Redesigning a minibinder against ribonuclease VapC

The binder covers a mostly helical surface of ribonuclease VapC from Spirochaetae bacterium HGW-Spirochaetae-7, where nonpolar side chains lie among polar and charged ones. All structures and outcomes here come from computation, with no affinities measured.

Target sequence, possibly one domain of the protein: MNSFVLDTSALLAHYREEPGFDRVQRILEDDTAEISIVAVSIAEMARKLVTIGADIDSARSVALAYANLAASIIPVDTALSVRALELGYACASRIPLVDAFIAAGVSLIDATLIHRDAHFNEIPGDLLKWENLD

Starting binder, 76 residues: NELREELLKLLDEAIEAYQEAKEEAKKNGANSEEAKARLRKLKYILIMLLIGVQKGEPPTPEEVEEFKAELREQIQ

Here is the predicted structure of the unmutated complex.
């Protein structure tokens, strides 16, 4: 069974029908795929939806729908935060802290990160498996 | 506009139904083909409602009633 983490950028690509929609749709429909989301992505998605004009209640419902499509939600705890520090300092340039948390969740469960955010390309490939939807 | 609000309400109901179905399958063991089929149908309903909410086009009353009927069947 293939294990994936959907980054916020992948969730948005699916919801907004941007490039990568078809790939994320196939992952969501695949009964053999194990899908996880890092907890910070729920808030990040809702915030981005509000920024582009959604009301807060609809943004919350949409983000929660994606959270429920996942088999598990990876919590932000101390172990994830320490791992995020390690991965952040492995990058040649500074990546956003939220991206470091998401990458840490992927690393801890040895999943493949599905993303459309160039910041993840800064993480050495031997530390994190990822598939860029672009 | 009223149909869009109804669609959002159905989305919330589908979220709840899917959560409950997952918990039931975990509690009772997810070995039966009926439990797997129910989860697949609820997942499909949830995905289709997400697409409907995003599109901005109001759903037809027939589409809303179809979603209600499908969701009601899976809750039973």

Two binder helices make the contacts. The first runs along target residues S58 to A70, and the second reaches target Y15, R16, L28 and D31 as well as the stretch from V62 to L69. Each mutant carries two binder substitutions and is compared with the parent, the best design so far. Only an improvement replaces the parent.

Q: Is I15V with I47W a predicted upgrade?

A: No, a downgrade. On the first helix, the smaller V15 keeps target A65 and picks up N68 but loses S61 and L64. On the second, W47 leaves target L69 to hydrogen-bond with Q25. The new polar contact may not repay the lost nonpolar packing.

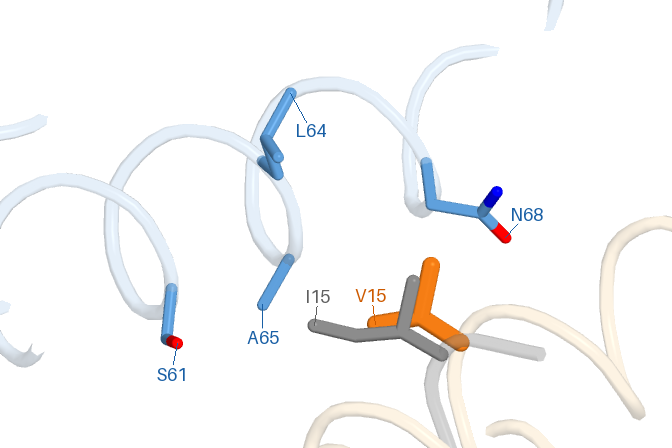
I15V near target S61, L64, A65 and N68, with the old side chain gray, the new one orange and target residues blue. Throughout, dashed lines are the polar contacts of just the one model drawn; the text counts only contacts that most of the models share.

Q: Are Q19E and V53I expected to let the binder engage the target more strongly?

A: No, less strongly. E19 turns a glancing contact with target N68 into a hydrogen bond, while I53 still grazes target Y15 but no longer V62. These small shifts do not clearly explain the decline.

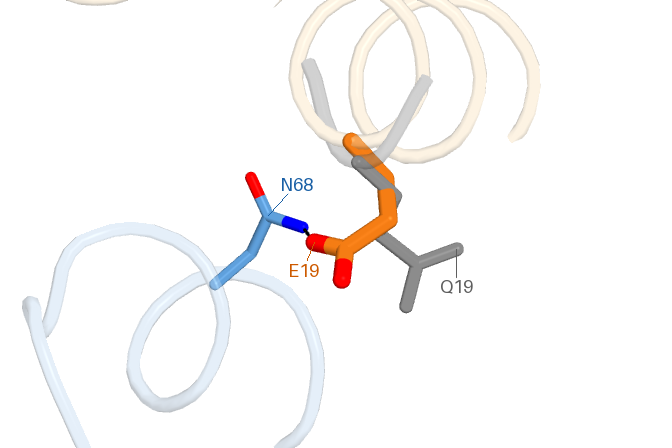
Q19E beside target N68.

Q: Do Y18K and L46Y make the modelled binder stickier?

A: No, far less sticky, with no reliable bound arrangement. In the parent, Y18 rests on target N68 and L46 on target A65 and L69. Lysine gives up a broad ring, and tyrosine may be too bulky for the leucine's place.

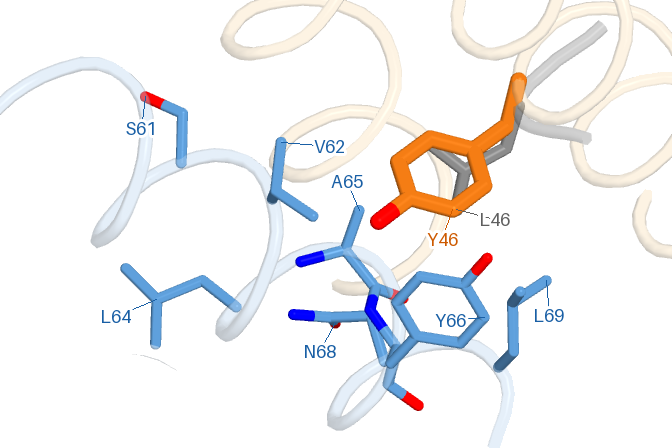
L46Y, overlaid on the parent's pose, near target A65, N68 and L69.

Q: How do Q19T and K22N affect the predicted bound state?

A: It is greatly destabilised, and the binder's placement becomes uncertain. Q19 only brushes target N68, but K22 hydrogen-bonds to the backbone of target N68 and A70. Asparagine is probably too short to do the same.

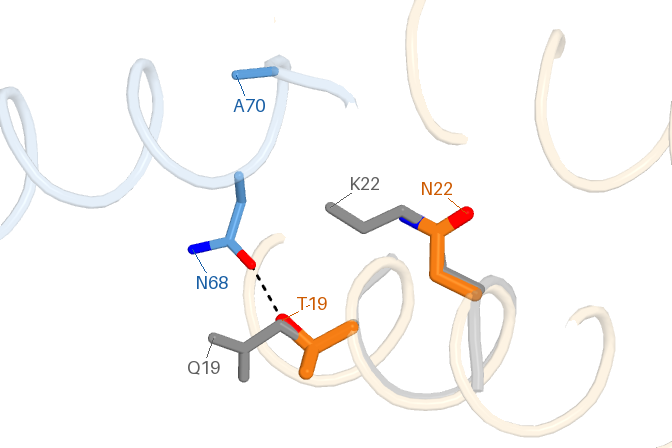
K22N and Q19T near target N68 and A70.

Q: Does L50D with Q54F count as a computed upgrade?

A: No, a large downgrade that leaves no dependable pose. The parent's L50 nestles among target Y15, V62, A65 and Y66, where a charged aspartate would be costly to bury. F54 also puts a rigid ring where a flexible glutamine meets target Y15 and R16.

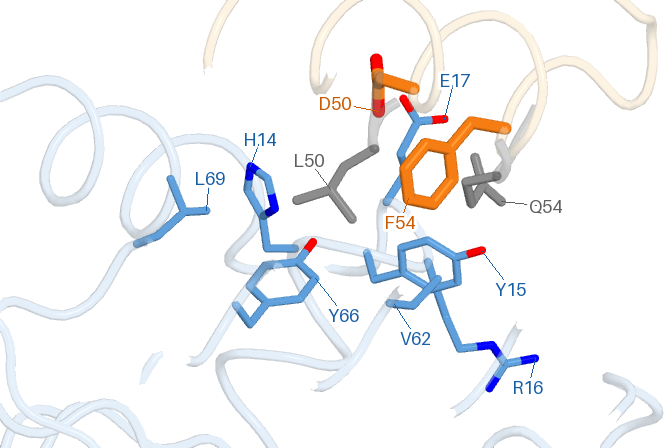
L50D and Q54F, overlaid on the parent's pose, near target Y15, R16, V62 and Y66.

Q: Will L8A and D12Y strengthen the predicted engagement?

A: No, it is much weaker. L8 lies against target S58 and D12 hydrogen-bonds to target S61, but neither replacement keeps a consistent contact. This end of the first helix seems to lose its hold.

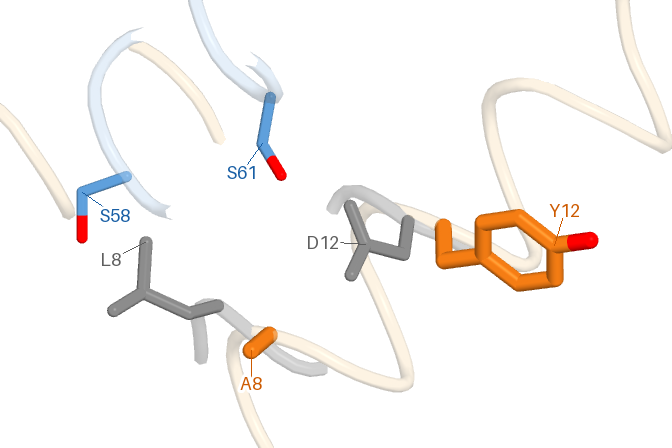
D12Y and L8A near target S58 and S61.

Q: Is the binder expected to be stickier with I15Y and I51T?

A: No, much less sticky, and no convincing complex emerges. I15 fits against target S61, L64 and A65, where a tyrosine ring may lack room. I51 has no stable target contact to lose, though threonine could weaken the second helix.

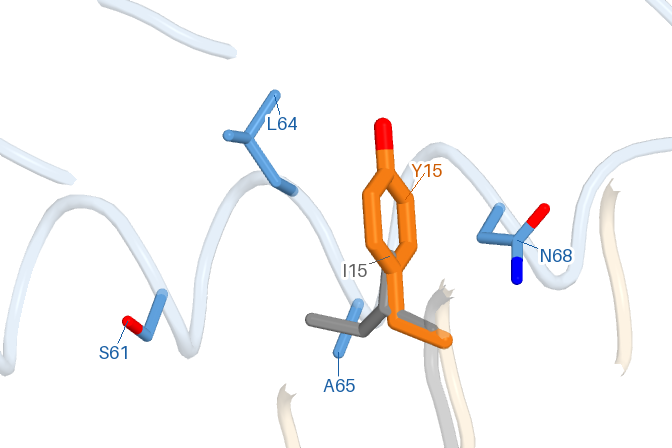
I15Y near target S61, L64, A65 and N68.

Q: What do Q19M and K43H do to the modelled bound state?

A: They destabilise it severely, leaving the pose in doubt. Q19 has little contact to give up, whereas K43 hydrogen-bonds to the backbone of target L28. Histidine, shorter and mostly uncharged, may fail to replace that link.

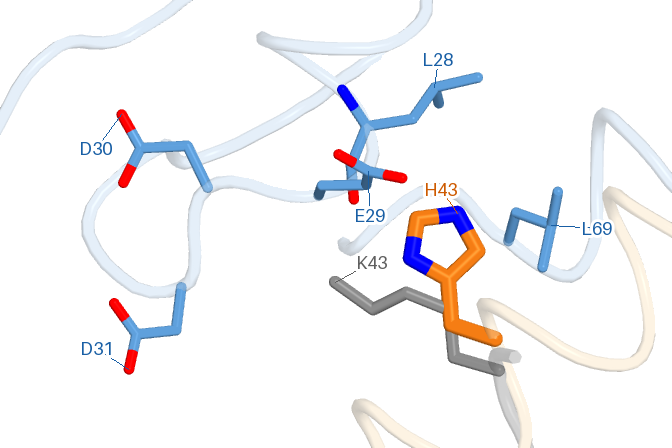
K43H near target L28, D31 and L69.

Q: Is I15F with R40M an upgrade in the predictions?

A: No, a steep downgrade, without a trustworthy pose. F15 puts a ring in the isoleucine's place against target S61, L64 and A65. Neutral methionine cannot keep R40's salt bridge with target D31. Either change could be responsible.

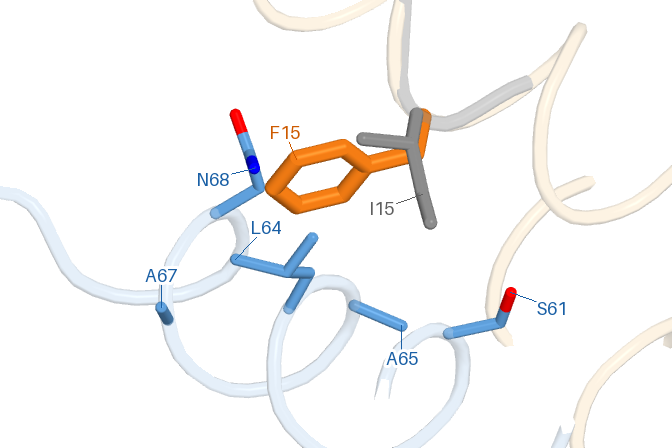
I15F, overlaid on the parent's pose, near target S61, L64 and A65.

Q: Should L46D and L50M give stronger computed engagement?

A: No, far weaker, and the binder finds no settled position. Aspartate brings charge to where L46 meets nonpolar target A65 and L69. Methionine is a milder change, but may fit less well than L50 among target Y15, V62, A65 and Y66.

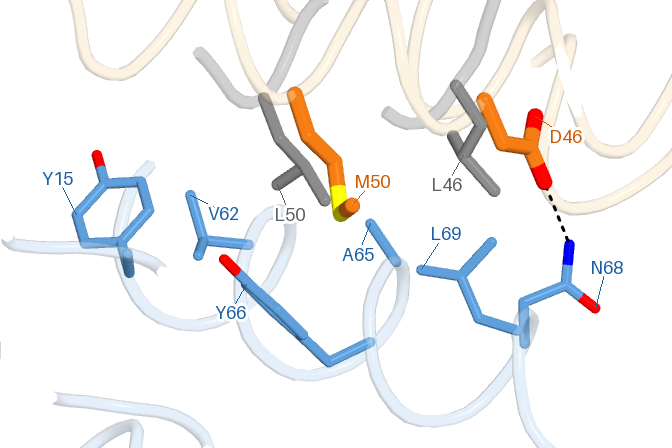
L50M and L46D near target Y15, V62, A65, Y66 and L69.

Q: Do I15E and K43R raise the predicted stickiness?

A: No, it falls sharply, and the docking is unreliable. Glutamate introduces charge where I15 covers target L64 and A65. Arginine keeps K43's charge, but its broader tip may not suit the bond to target L28's backbone.

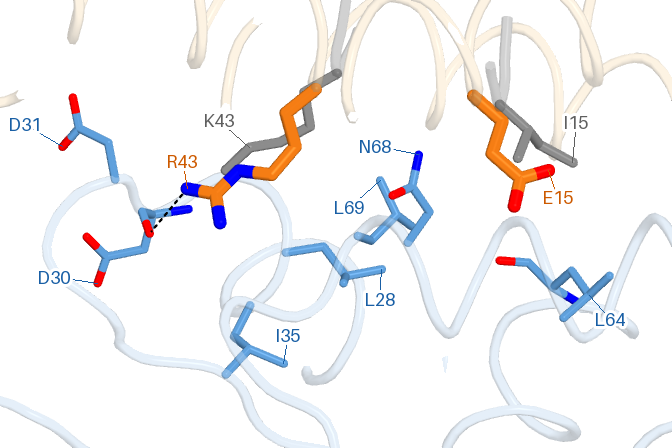
I15E and K43R near target L28, D31, L64 and N68.

Q: How does the computed bound state respond to L11F and Y18A?

A: It is strongly destabilised, with no credible pose. Phenylalanine may crowd the spot where L11 touches target S61, and alanine removes the ring that Y18 lays on target N68.

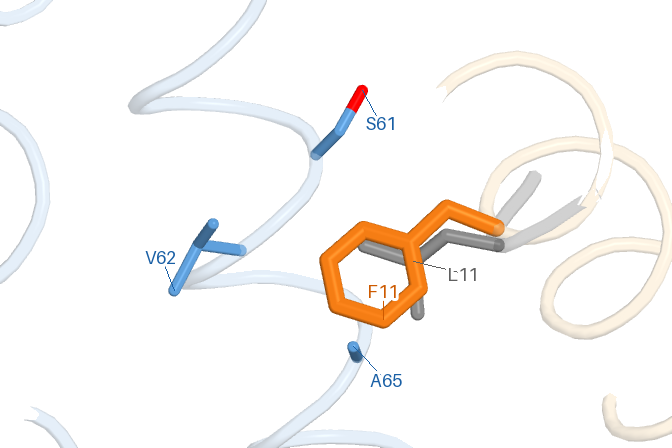
L11F near target S61, V62 and A65.

Q: Would Q19K with Q54K be a modelled upgrade?

A: No, a downgrade. K19 sits more closely against target N68. K54 keeps target Y15 and trades R16 for a salt bridge with E17. The contacts look favorable and leave the loss unexplained, although a lysine near target R16 could meet some repulsion.

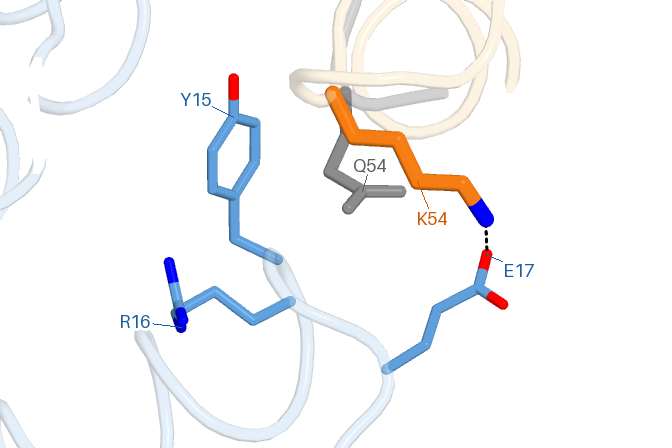
Q54K near target Y15, R16 and E17.

Q: Are Y44R and I51L predicted to make the binder engage more strongly?

A: Yes, more strongly, and this mutant becomes the parent. Unlike isoleucine, L51 reaches target F21, extending the second helix's nonpolar contact. Position 44 has no lasting target contact before or after, and binder R40 loses some packing on target D31. The F21 contact is a plausible cause, but the two substitutions are never tested apart.

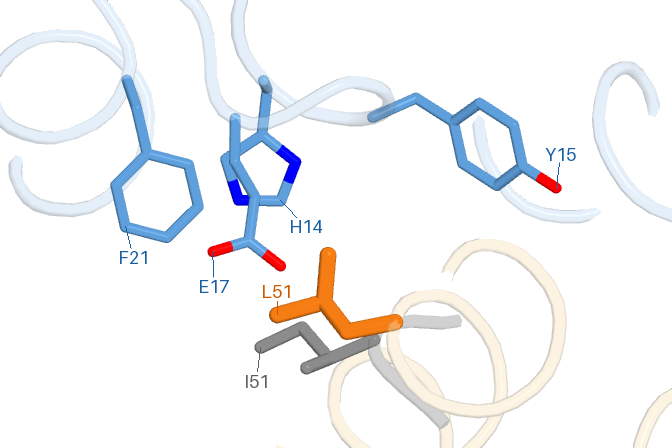
I51L near target H14, Y15, E17 and F21.

Q: Do L11A and K22L make the modelled binder stickier?

A: No, less sticky. A11 loses target S61, and L22 cannot hydrogen-bond to target N68's backbone. Binder D12 also loses its bond to S61, and I15 slips from S61 and L64 toward N68, suggesting a loosened first helix.

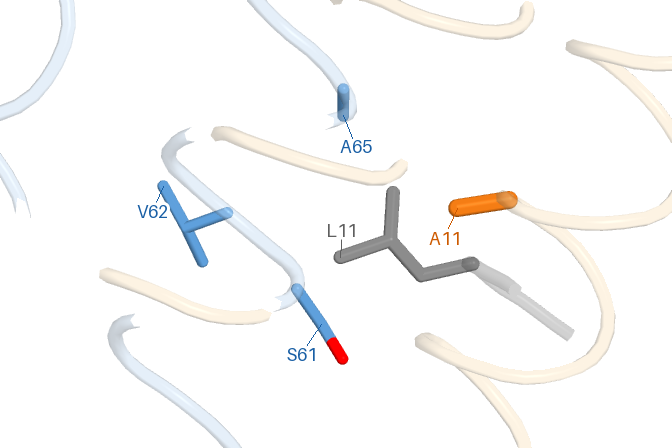
L11A near target S61, V62 and A65.

Q: What is the expected impact of I15L and K55Y on the bound state?

A: It is destabilised. L15 keeps target L64 and A65 but swaps S61 for N68. In a binder loop, Y55 exchanges a salt bridge with target E17 for contact with target A54. Binder Q19, V53 and Q54 gain hydrogen bonds, but L50 loses target Y15 and Q54 loses target R16. The lost bridge and packing may outweigh those gains.

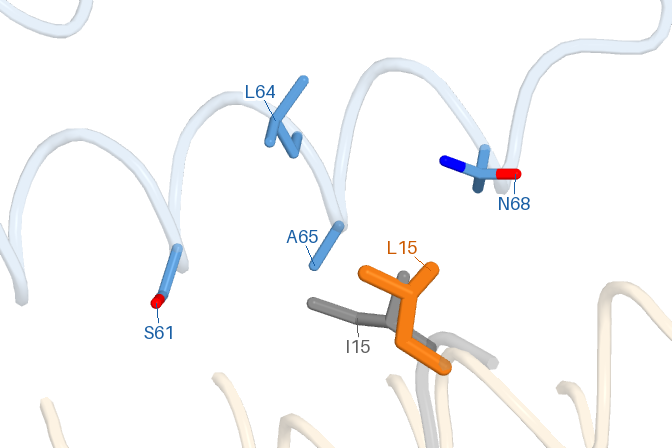
I15L near target S61, L64, A65 and N68.

Q: Is L8V with Q19K a predicted upgrade?

A: Yes, an upgrade, and both substitutions pass into the parent. V8 still rests on target S58, and K19 only skims target N68. Binder L11 gains target V62 and R40 regains its packing on target D31, while I15 loses target S61. A slight reseating may explain the gain. Q19K also appears in an earlier, losing mutant, so it cannot be credited alone.

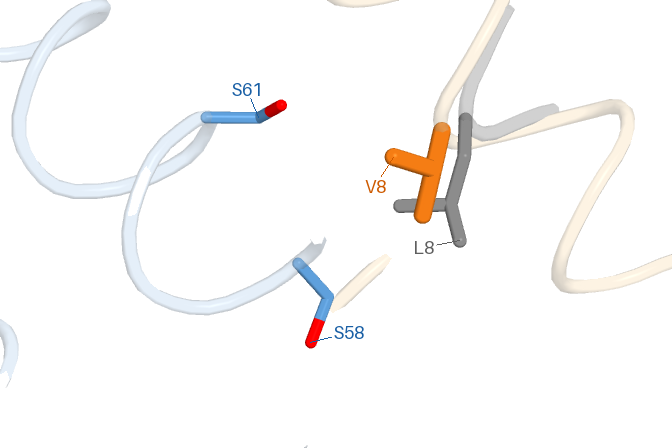
L8V near target S58 and S61.

Q: Will R38K and L50A let the modelled binder engage more strongly?

A: No, far less strongly. A50 loses all of leucine's contacts with target Y15, V62, A65 and Y66. K38 merely grazes target D31, where arginine had no regular contact. Binder L51 picks up target Y15, but Q54 loses target R16. Emptying the middle of the nonpolar patch is the likely cause.

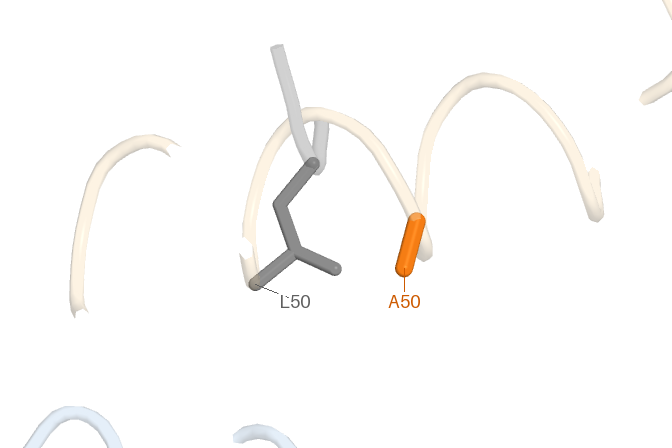
L50A, with the parent overlaid on the mutant's pose and no target residue near enough to draw.

The best design carries L8V, Q19K, Y44R and I51L. It is predicted to bind far better than the start, with a confidently modelled interface.

Final sequence: NELREELVKLLDEAIEAYKEAKEEAKKNGANSEEAKARLRKLKRILIMLLLGVQKGEPPTPEEVEEFKAELREQIQ

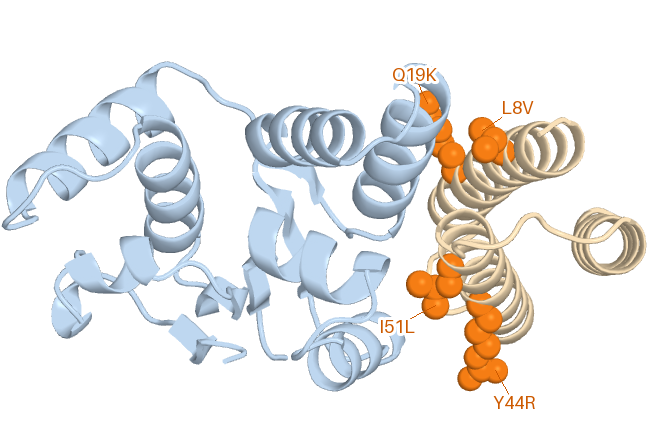
The final complex, with the target pale blue, the binder pale orange and side chains that differ from the start as orange spheres.

Because substitutions come in pairs, lessons about single positions are inferences. The predictions favor a core of medium-sized aliphatic side chains on the binder: L50 among target Y15, V62, A65 and Y66, L46 and I47 on target L69, I15 on target L64 and A65, and L11 on target S61 and V62. At the margins, they favor L51 reaching target F21 and accept valine at position 8 against target S58.

Around that core, they favor keeping binder Y18 against target N68, Q54 against target Y15 and R16, and D12 bonded to target S61. Long, positive side chains suit the rim, with K22 and K43 bonding to the backbone of target N68 and L28, and R40 and K43 pairing with target D31. The predictions disfavor putting charges or large rings in the core, shrinking it to alanine, and trading established packing for extra hydrogen bonds or salt bridges.